Side-chain replacements in a nanobody designed against a Desulfatiglans EVE domain-containing protein

The target was an EVE domain-containing protein from Desulfatiglans, or possibly one domain of it: MMKRKPGDVILVYYQDAPAIYARIEAIEPDVKPGWCQVTLLFLSVPSQVVRWILRESYVDGEPFTMGGQAVRLEEVRAAPPATTSEGPAAENGEGRKGSARVIPFKKPT

The starting binder was a 123-residue nanobody: QVQLVESGGGLVQAGGSLRLSCAASGRTISSYNMAWFRQAPGKEREFVAAVNIFGGTNYADSVKGRFTISRDNAKNTVFLQMNSLKPEDTAVYYCAATRTPDGLSDPSNYAYWGQGTQVTVSS

Folding the sequences together gives this model.
């Protein structure tokens, strides 16, 4: 059962270094069971359409080789939001400083 | 469909050089791993060299240091520069293309083949 789907963005690693971001445009079965025809939009300037025939596991991130050169597809995840609250625990002092001045919402109860 | 046409073969004396070209048509080769194979009479088709879509190369041990594969995606062409040629390099040379990443030295993984060009190295 594949985890990746059209619309997903991945990072292609080549020789263990990040090489290019790509969006998956299509995943279609190949004539060989367990393989698929994958259409990727390489997000270069200008963008390029690349079509590979990959094992299903390669699309989900299993490393493989291309002429002896390591390749893998990594899921792109958003970084956690940076904390932007940096003041002291201000008017009531605590404590989610980084210094946010947040009014506790538990009062009404 | 990709169509592949090799050229540049011929007769050359041992120690000489040849440059083979593989012109592709129908589709751009930018999505394809490209390779050269060769076959002497009565022998199995043998891997020579491959260049992947990222430009990485792989060579058979028998040709390392003497042959160089390259690709020019803008001209839709693959080249094989053959230097220090030996009589045992005599064969028909085939260009091949695949979108499969595995086994670039395995001819069964290639979907598209040229008709071949003869290289003959005399001693």
């Amino acid at each position: 059962m594949m985890k990746r789907k059209p619309g997903d963005v991945i990072l292609v690693y080549y020789q263990d270094a990040p090489a290019i971001y790509a969006r998956i445009e299509a995943i279609e079965p190949d004539v060989k069971p367990g393989w698929c025809q994958v259409t990727l939009l390489f997000l270069s300037v200008p963008s390029q359409v690349v079509r590979w025939i990959l094992r299903e596991s390669y699309v989900d991130g299993e490393p493989f080789t291309m002429g002896g050169q390591a390749v893998r597809l990594e899921e792109v995840r958003a970084a956690p939001p940076a904390t932007t609250s940096e003041g002291p625990a201000a008017e009531n002092g605590e404590g989610r400083k980084g210094s946010a001045r947040v009014i506790p919402f538990k009062k009404p109860t | 469909q990709v169509q592949l046409v090799e050229s540049g073969g011929g007769l050359v004396q041992a120690g000489g050089s040849l440059r083979l070209s593989c012109a592709a048509s129908g589709r751009t080769i930018s999505s394809y791993n490209m390779a050269w194979f060769r076959q002497a009479p009565g022998k199995e088709r043998e891997f020579v060299a491959a260049v992947n879509i990222f430009g990485g190369t792989n060579y058979a041990d028998s040709v390392k240091g003497r042959f160089t594969i390259s690709r020019d995606n803008a001209k839709n062409t693959v080249f094989l520069q053959m230097n220090s040629l030996k009589p045992e390099d005599t064969a028909v040379y085939y260009c091949a293309a695949t979108r499969t990443p595995d086994g670039l030295s395995d001819p069964s993984n290639y979907a598209y083949w040229g008709q071949g060009t003869q290289v003959t190295v005399s001693s």

Residues are numbered sequentially along each chain, not by an antibody scheme. All structures and effects on binding were computed predictions, not measurements.

The site lay mostly on the target's strands. Binder CDR2 residues N52, I53 and F54 covered a hydrophobic patch formed by target Y14, F42, W52 and M66. In CDR3, R99 paired its backbone with target I53, P101 rested on target L54, F64 and M66, and D102 formed a salt bridge with target R55. Each step altered the best design so far, termed the parent.

Step 1, I53Y with G56I, was flagged as probably binding far more loosely than the parent. Binder I53 had rested against target F42 and W52, while G56 grazed target Y14. The variant could not be placed reliably, possibly because the larger side chains crowded CDR2.

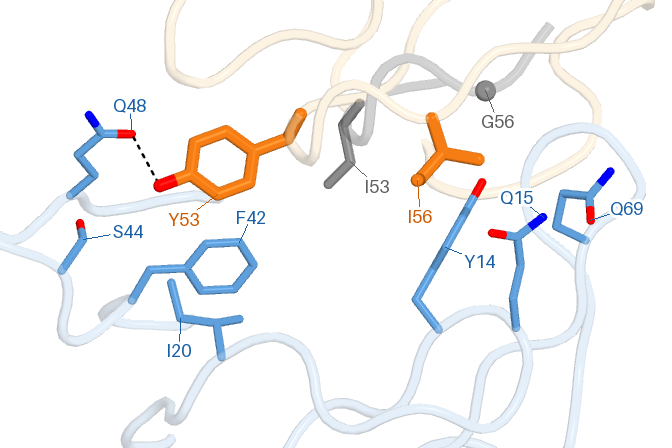
I53Y and G56I near target Y14, I20 and F42, with old side chains gray, new ones orange and target residues blue. In every panel, a dashed line is a polar contact in that particular model; some don't hold up in repeat predictions, and the text doesn't count them.

In step 2, the predicted affinity of the S30R and N52D variant rose above the parent's. Binder S30 had no stable partner, whereas the longer arginine reached target Q48. D52 kept the hydrogen bond to target Y14 and added packing against it, and still touched target M66 but no longer bonded to its backbone. Either new contact may have helped, and both replacements were carried forward.

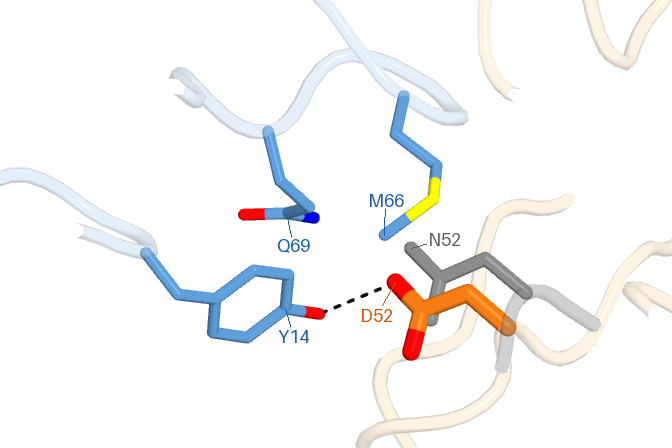
N52D beside target Y14, M66 and Q69.

Step 3, N33R with N58F, gave a large loss in computed affinity. Binder N33 had lain against target M66 and N58 against target G67. No dependable binding arrangement emerged, suggesting that at least one of these positions lacked room for a bulky residue.

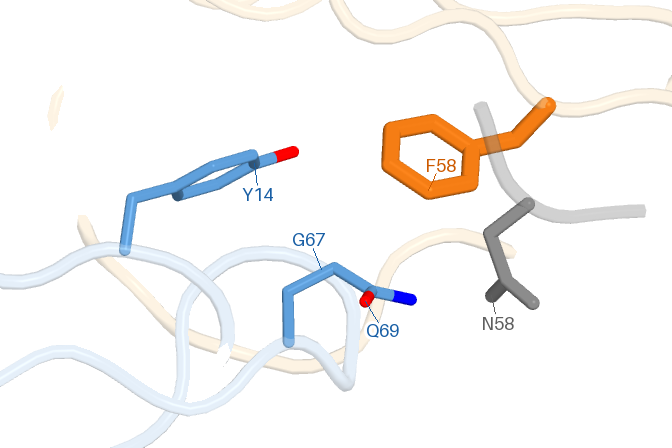
N58F with target Y14, G67 and Q69.

After R30S and S31A in step 4, modelled binding moved downward. The restored serine hydrogen-bonded to target Q48, and A31 touched target V50 as S31 had. Farther away, binder F54 gained contact with target A19, but R99 lost its backbone hydrogen bond to target I53, which may have been the greater cost.

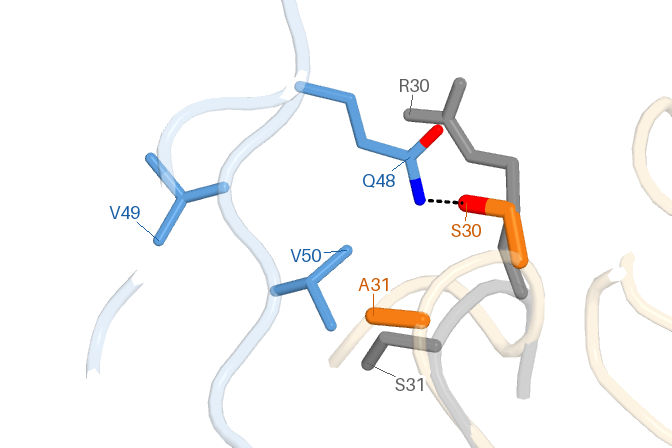
R30S and S31A beside target Q48, V49 and V50.

Once F54I and G56Y were introduced in step 5, expected affinity was much lower. The parent's F54 ring nestled among target V12, Y14, I20, F42, W52 and M66, and its G56 backbone hydrogen-bonded to target Y14. The variant had no reliable placement. Removing the ring or giving up glycine's flexibility could each have been responsible.

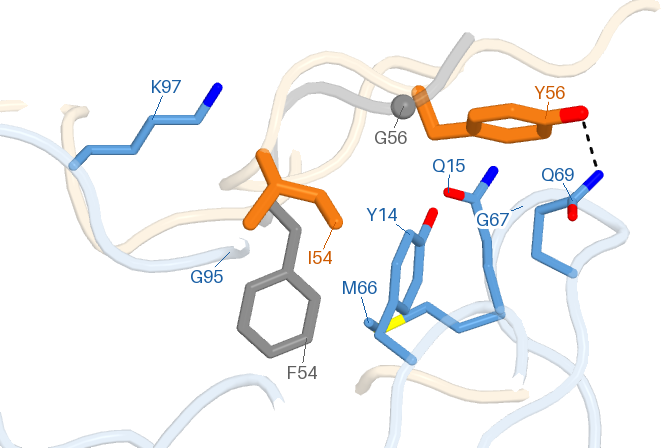
F54I and G56Y near target Y14, M66 and Q69.

In step 6, F54V and G56Y on the binder sent predicted binding sharply down, again without a well-defined complex. Valine would fill even less of the hydrophobic patch than isoleucine, but because both variants shared G56Y, the loss could not be assigned to position 54.

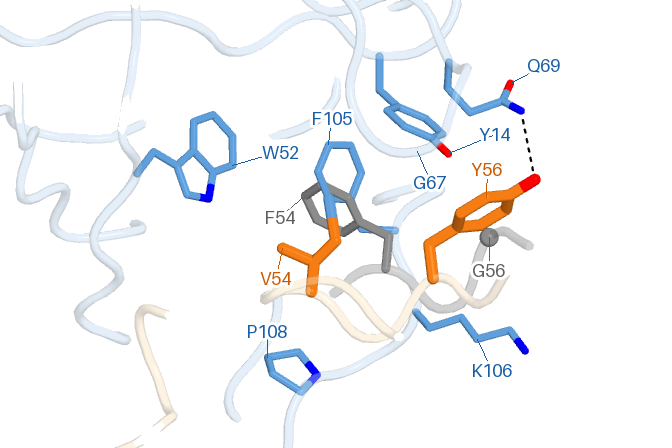
F54V and G56Y near target Y14, W52 and Q69.

Step 7, P101V with D102E, was flagged as probably tighter than the parent. Valine retained proline's contacts with target W52, L54, F64 and M66 and added target Y58. Glutamate kept the hydrogen bond to target Y58 and recovered two interactions seen at the start but absent in the parent, packing against target W35 and the salt bridge to target R55. Its extra methylene plausibly gave the carboxylate better reach. Both replacements were retained.

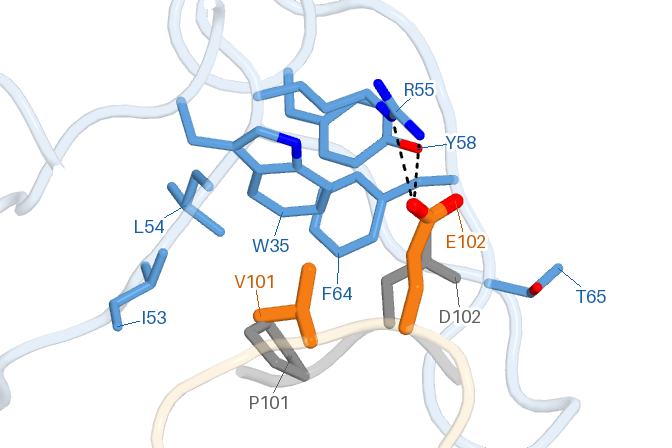
P101V and D102E among target W35, L54, R55, Y58 and F64.

In step 8, the affinity of the T100W and S108D variant was predicted to stay about level with the parent's. Binder T100 had only brushed target W35 and I53, whereas tryptophan lay against both and against target K32. Binder T57 gained a backbone hydrogen bond to target Q69, and position 108 had no lasting contact before or after. The added contacts did not explain the flat result, and the parent was kept.

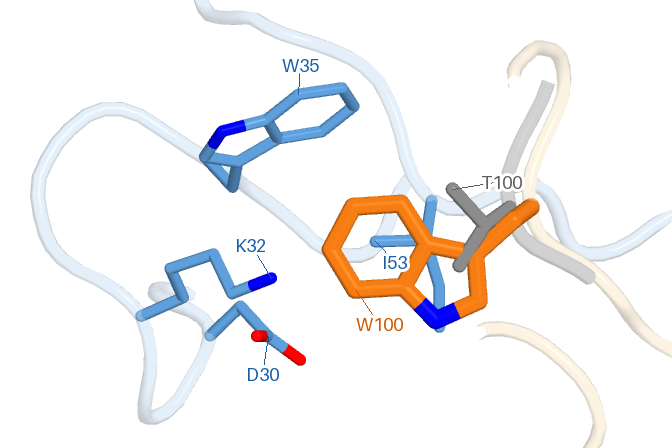
T100W beside target D30, K32, W35 and I53.

Step 9, F54G with R99P, produced a large loss in predicted affinity, and no trustworthy complex was obtained. Glycine removed the ring from the hydrophobic patch. Proline, which lacks an amide hydrogen, may also have disrupted the backbone pairing between binder position 99 and target I53.

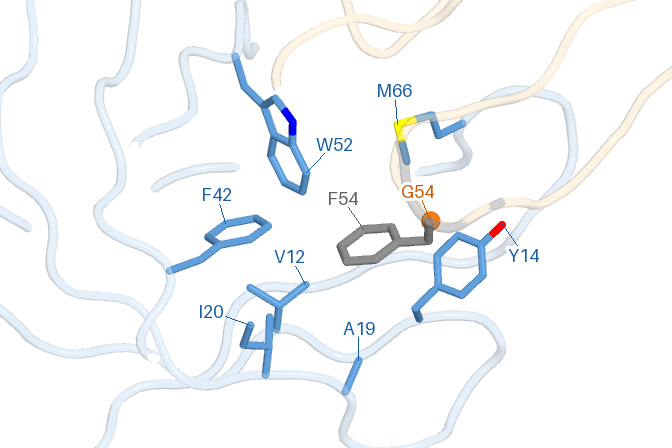
F54G amid target V12, Y14, I20, F42, W52 and M66.

Following R99A and E102Y in step 10, computed binding declined. Alanine only skimmed target R51, W52 and I53, without arginine's backbone bond. Tyrosine still touched target W35 but lost the salt bridge to target R55 and the hydrogen bond to target Y58, from which binder V101 also separated. A new bond from the binder T57 backbone to target Q69 apparently did not compensate.

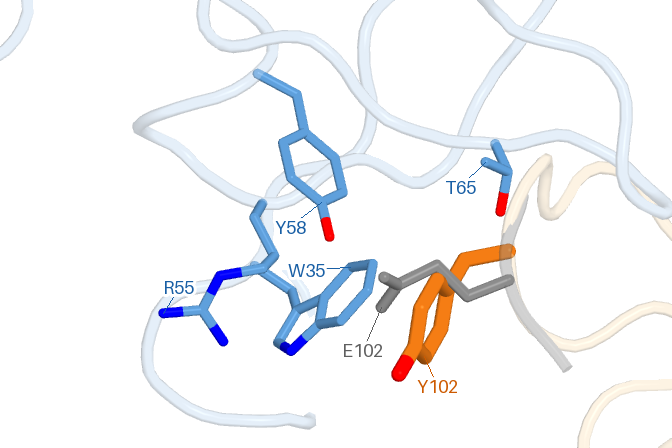
E102Y with target W35, R55 and Y58.

With R99Y and T100S in the sequence at step 11, expected affinity was lower. Tyrosine reproduced arginine's contacts with target R51 and I53, including the backbone bond, and the bond from binder T57 to target Q69 appeared again. Serine gave up only a marginal contact with target W35, so the contacts offered little explanation.

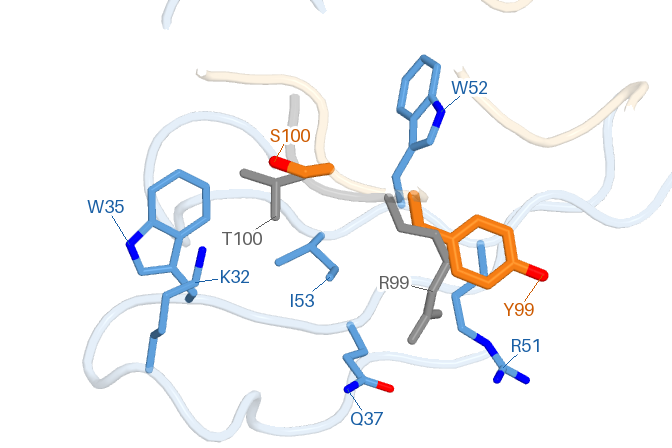
R99Y and T100S near target W35, R51 and I53.

In step 12, F54L and V101I brought predicted binding down. Leucine held much of the hydrophobic patch but did not reach target V12 or I20. I101 kept valine's contacts and added a backbone hydrogen bond to target G67. Elsewhere, binder I53 shifted from target F42 to M66, S31 traded target V50 for a bond to the target R51 backbone, and R99 lost its backbone pairing. These shifts suggested a less favorable seating of the loops.

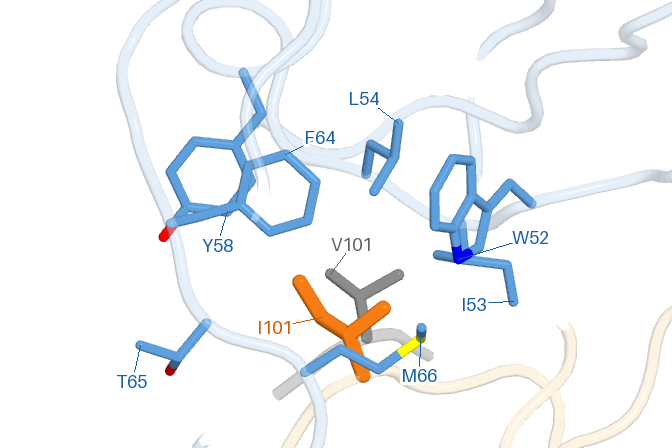
V101I among target W52, L54, Y58, F64 and M66.

Step 13, G56W with R99F, was flagged as probably far looser than the parent. Both original residues had made backbone hydrogen bonds, G56 to target Y14 and R99 to target I53, and the variant could not be positioned with confidence. Since tyrosine at 99 had preserved the complex, tryptophan at 56 was the likelier cause, although it was not tested alone.

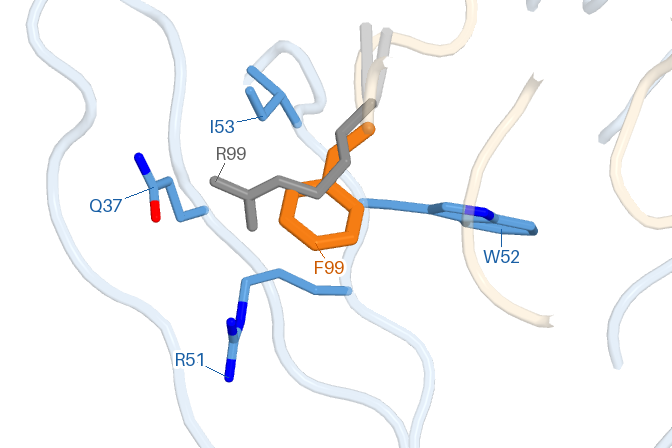
R99F beside target Q37, R51, W52 and I53.

In step 14, the modelled affinity of the T100W and N109L variant rose above the parent's, and both replacements were adopted. As in step 8, tryptophan replaced threonine's glancing contacts with packing against target K32, W35 and I53, and binder T57 bonded to target Q69. Neither residue at 109 engaged the target steadily. The two steps differed only in carrying S108D or N109L, so the aspartate may have offset a benefit of tryptophan, or the leucine may have helped indirectly. The contacts did not distinguish these readings.

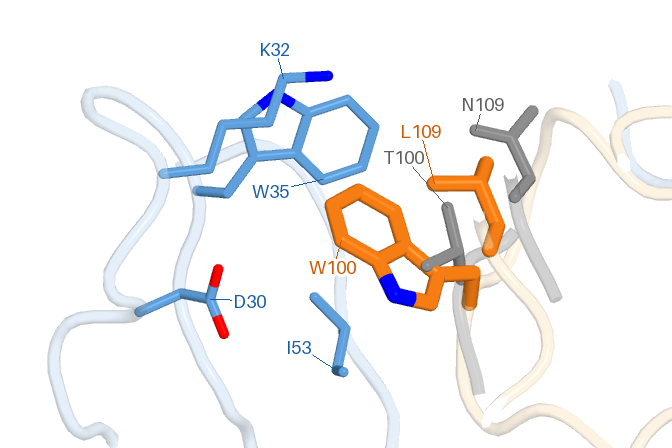
T100W and N109L, shown with target D30, K32, W35 and I53.

Step 15, F54H with R99T, showed a large loss in computed affinity and yielded no reliable complex. Histidine is more polar than phenylalanine and may have suited the hydrophobic patch poorly. The short, branched threonine may also have failed to reproduce arginine's packing along target R51 and I53.

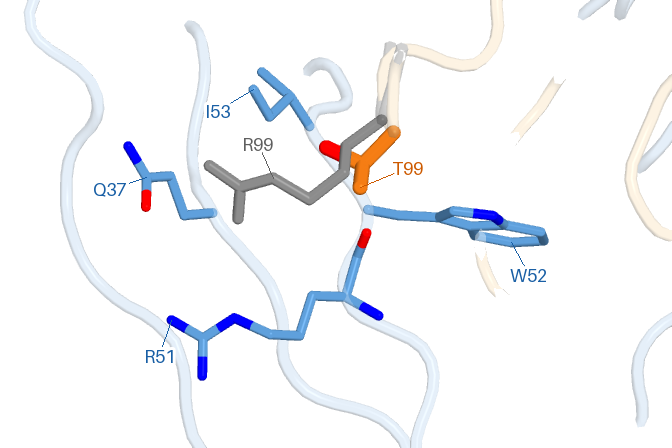
R99T with target Q37, R51, W52 and I53.

After I53E and V101M in step 16, predicted binding moved downward. Glutamate hydrogen-bonded to target W52 but lost isoleucine's contact with target F42, and neighboring binder F54 withdrew from target V12 and I20. Methionine kept the backbone bond that the parent's V101 made to target I53, but no longer packed against that residue or target Y58. A charge beside the hydrophobic patch and a poorer fit at 101 were both plausible causes.

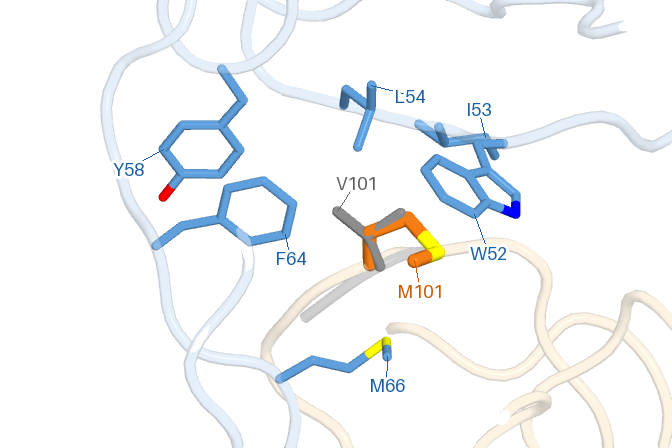
V101M among target W52, I53, L54, Y58, F64 and M66.

Once S31A and D52W were introduced in step 17, expected affinity was much lower. Binder S31 had touched target V50, and D52 had sat against target Y14 and M66, hydrogen-bonding to the tyrosine. The variant had no credible placement. Alanine at 31 had allowed a complex in step 4, which pointed tentatively to the bulk of tryptophan at 52.

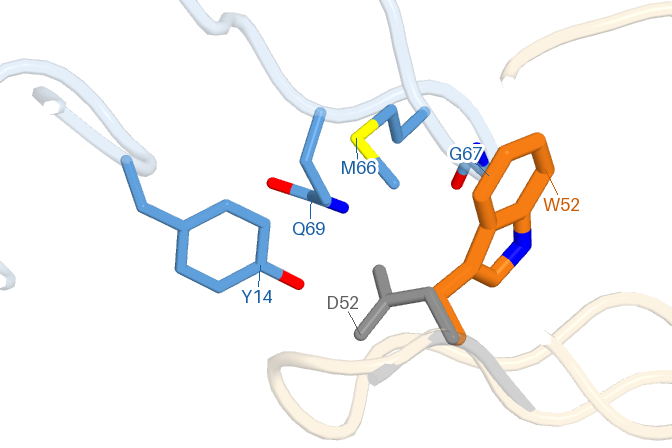
D52W near target Y14, M66, G67 and Q69.

The best design came from step 14 and carried S30R, N52D, T100W, P101V, D102E and N109L. Its interface was modelled with confidence, and it was predicted to bind far better than the starting nanobody: QVQLVESGGGLVQAGGSLRLSCAASGRTIRSYNMAWFRQAPGKEREFVAAVDIFGGTNYADSVKGRFTISRDNAKNTVFLQMNSLKPEDTAVYYCAATRWVEGLSDPSLYAYWGQGTQVTVSS

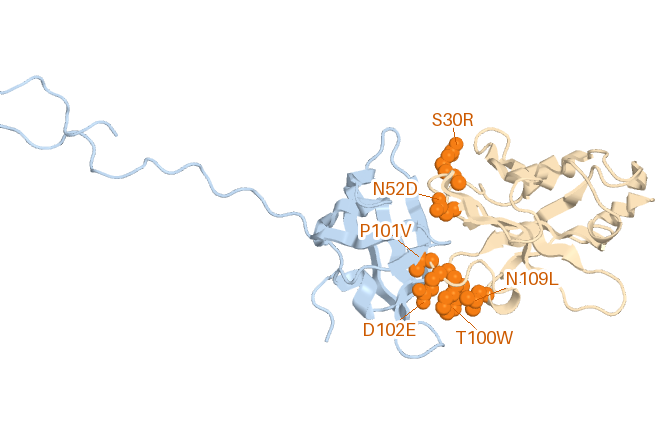
The final complex, with the target pale blue, the binder pale orange and side chains that differ from the start as orange spheres.

The predictions favored a binder that gripped this target through CDR2 and CDR3, although paired replacements left individual contributions uncertain. In CDR2, they favored isoleucine at 53 and phenylalanine at 54 on the hydrophobic patch, flanked by a compact aspartate at 52 and glycine at 56, both hydrogen-bonded to target Y14. In CDR3, they favored arginine at 99 and valine at 101 with their backbones paired to target I53, tryptophan at 100 against target W35, and glutamate at 102 reaching target R55 and Y58. Arginine at 30 and leucine at 109 also accompanied gains. The predictions disfavored variants with bulky residues at binder positions 33, 52, 56 or 58, tyrosine or glutamate at 53, smaller or more polar residues at 54, replacements of R99, or loss of the acid at 102.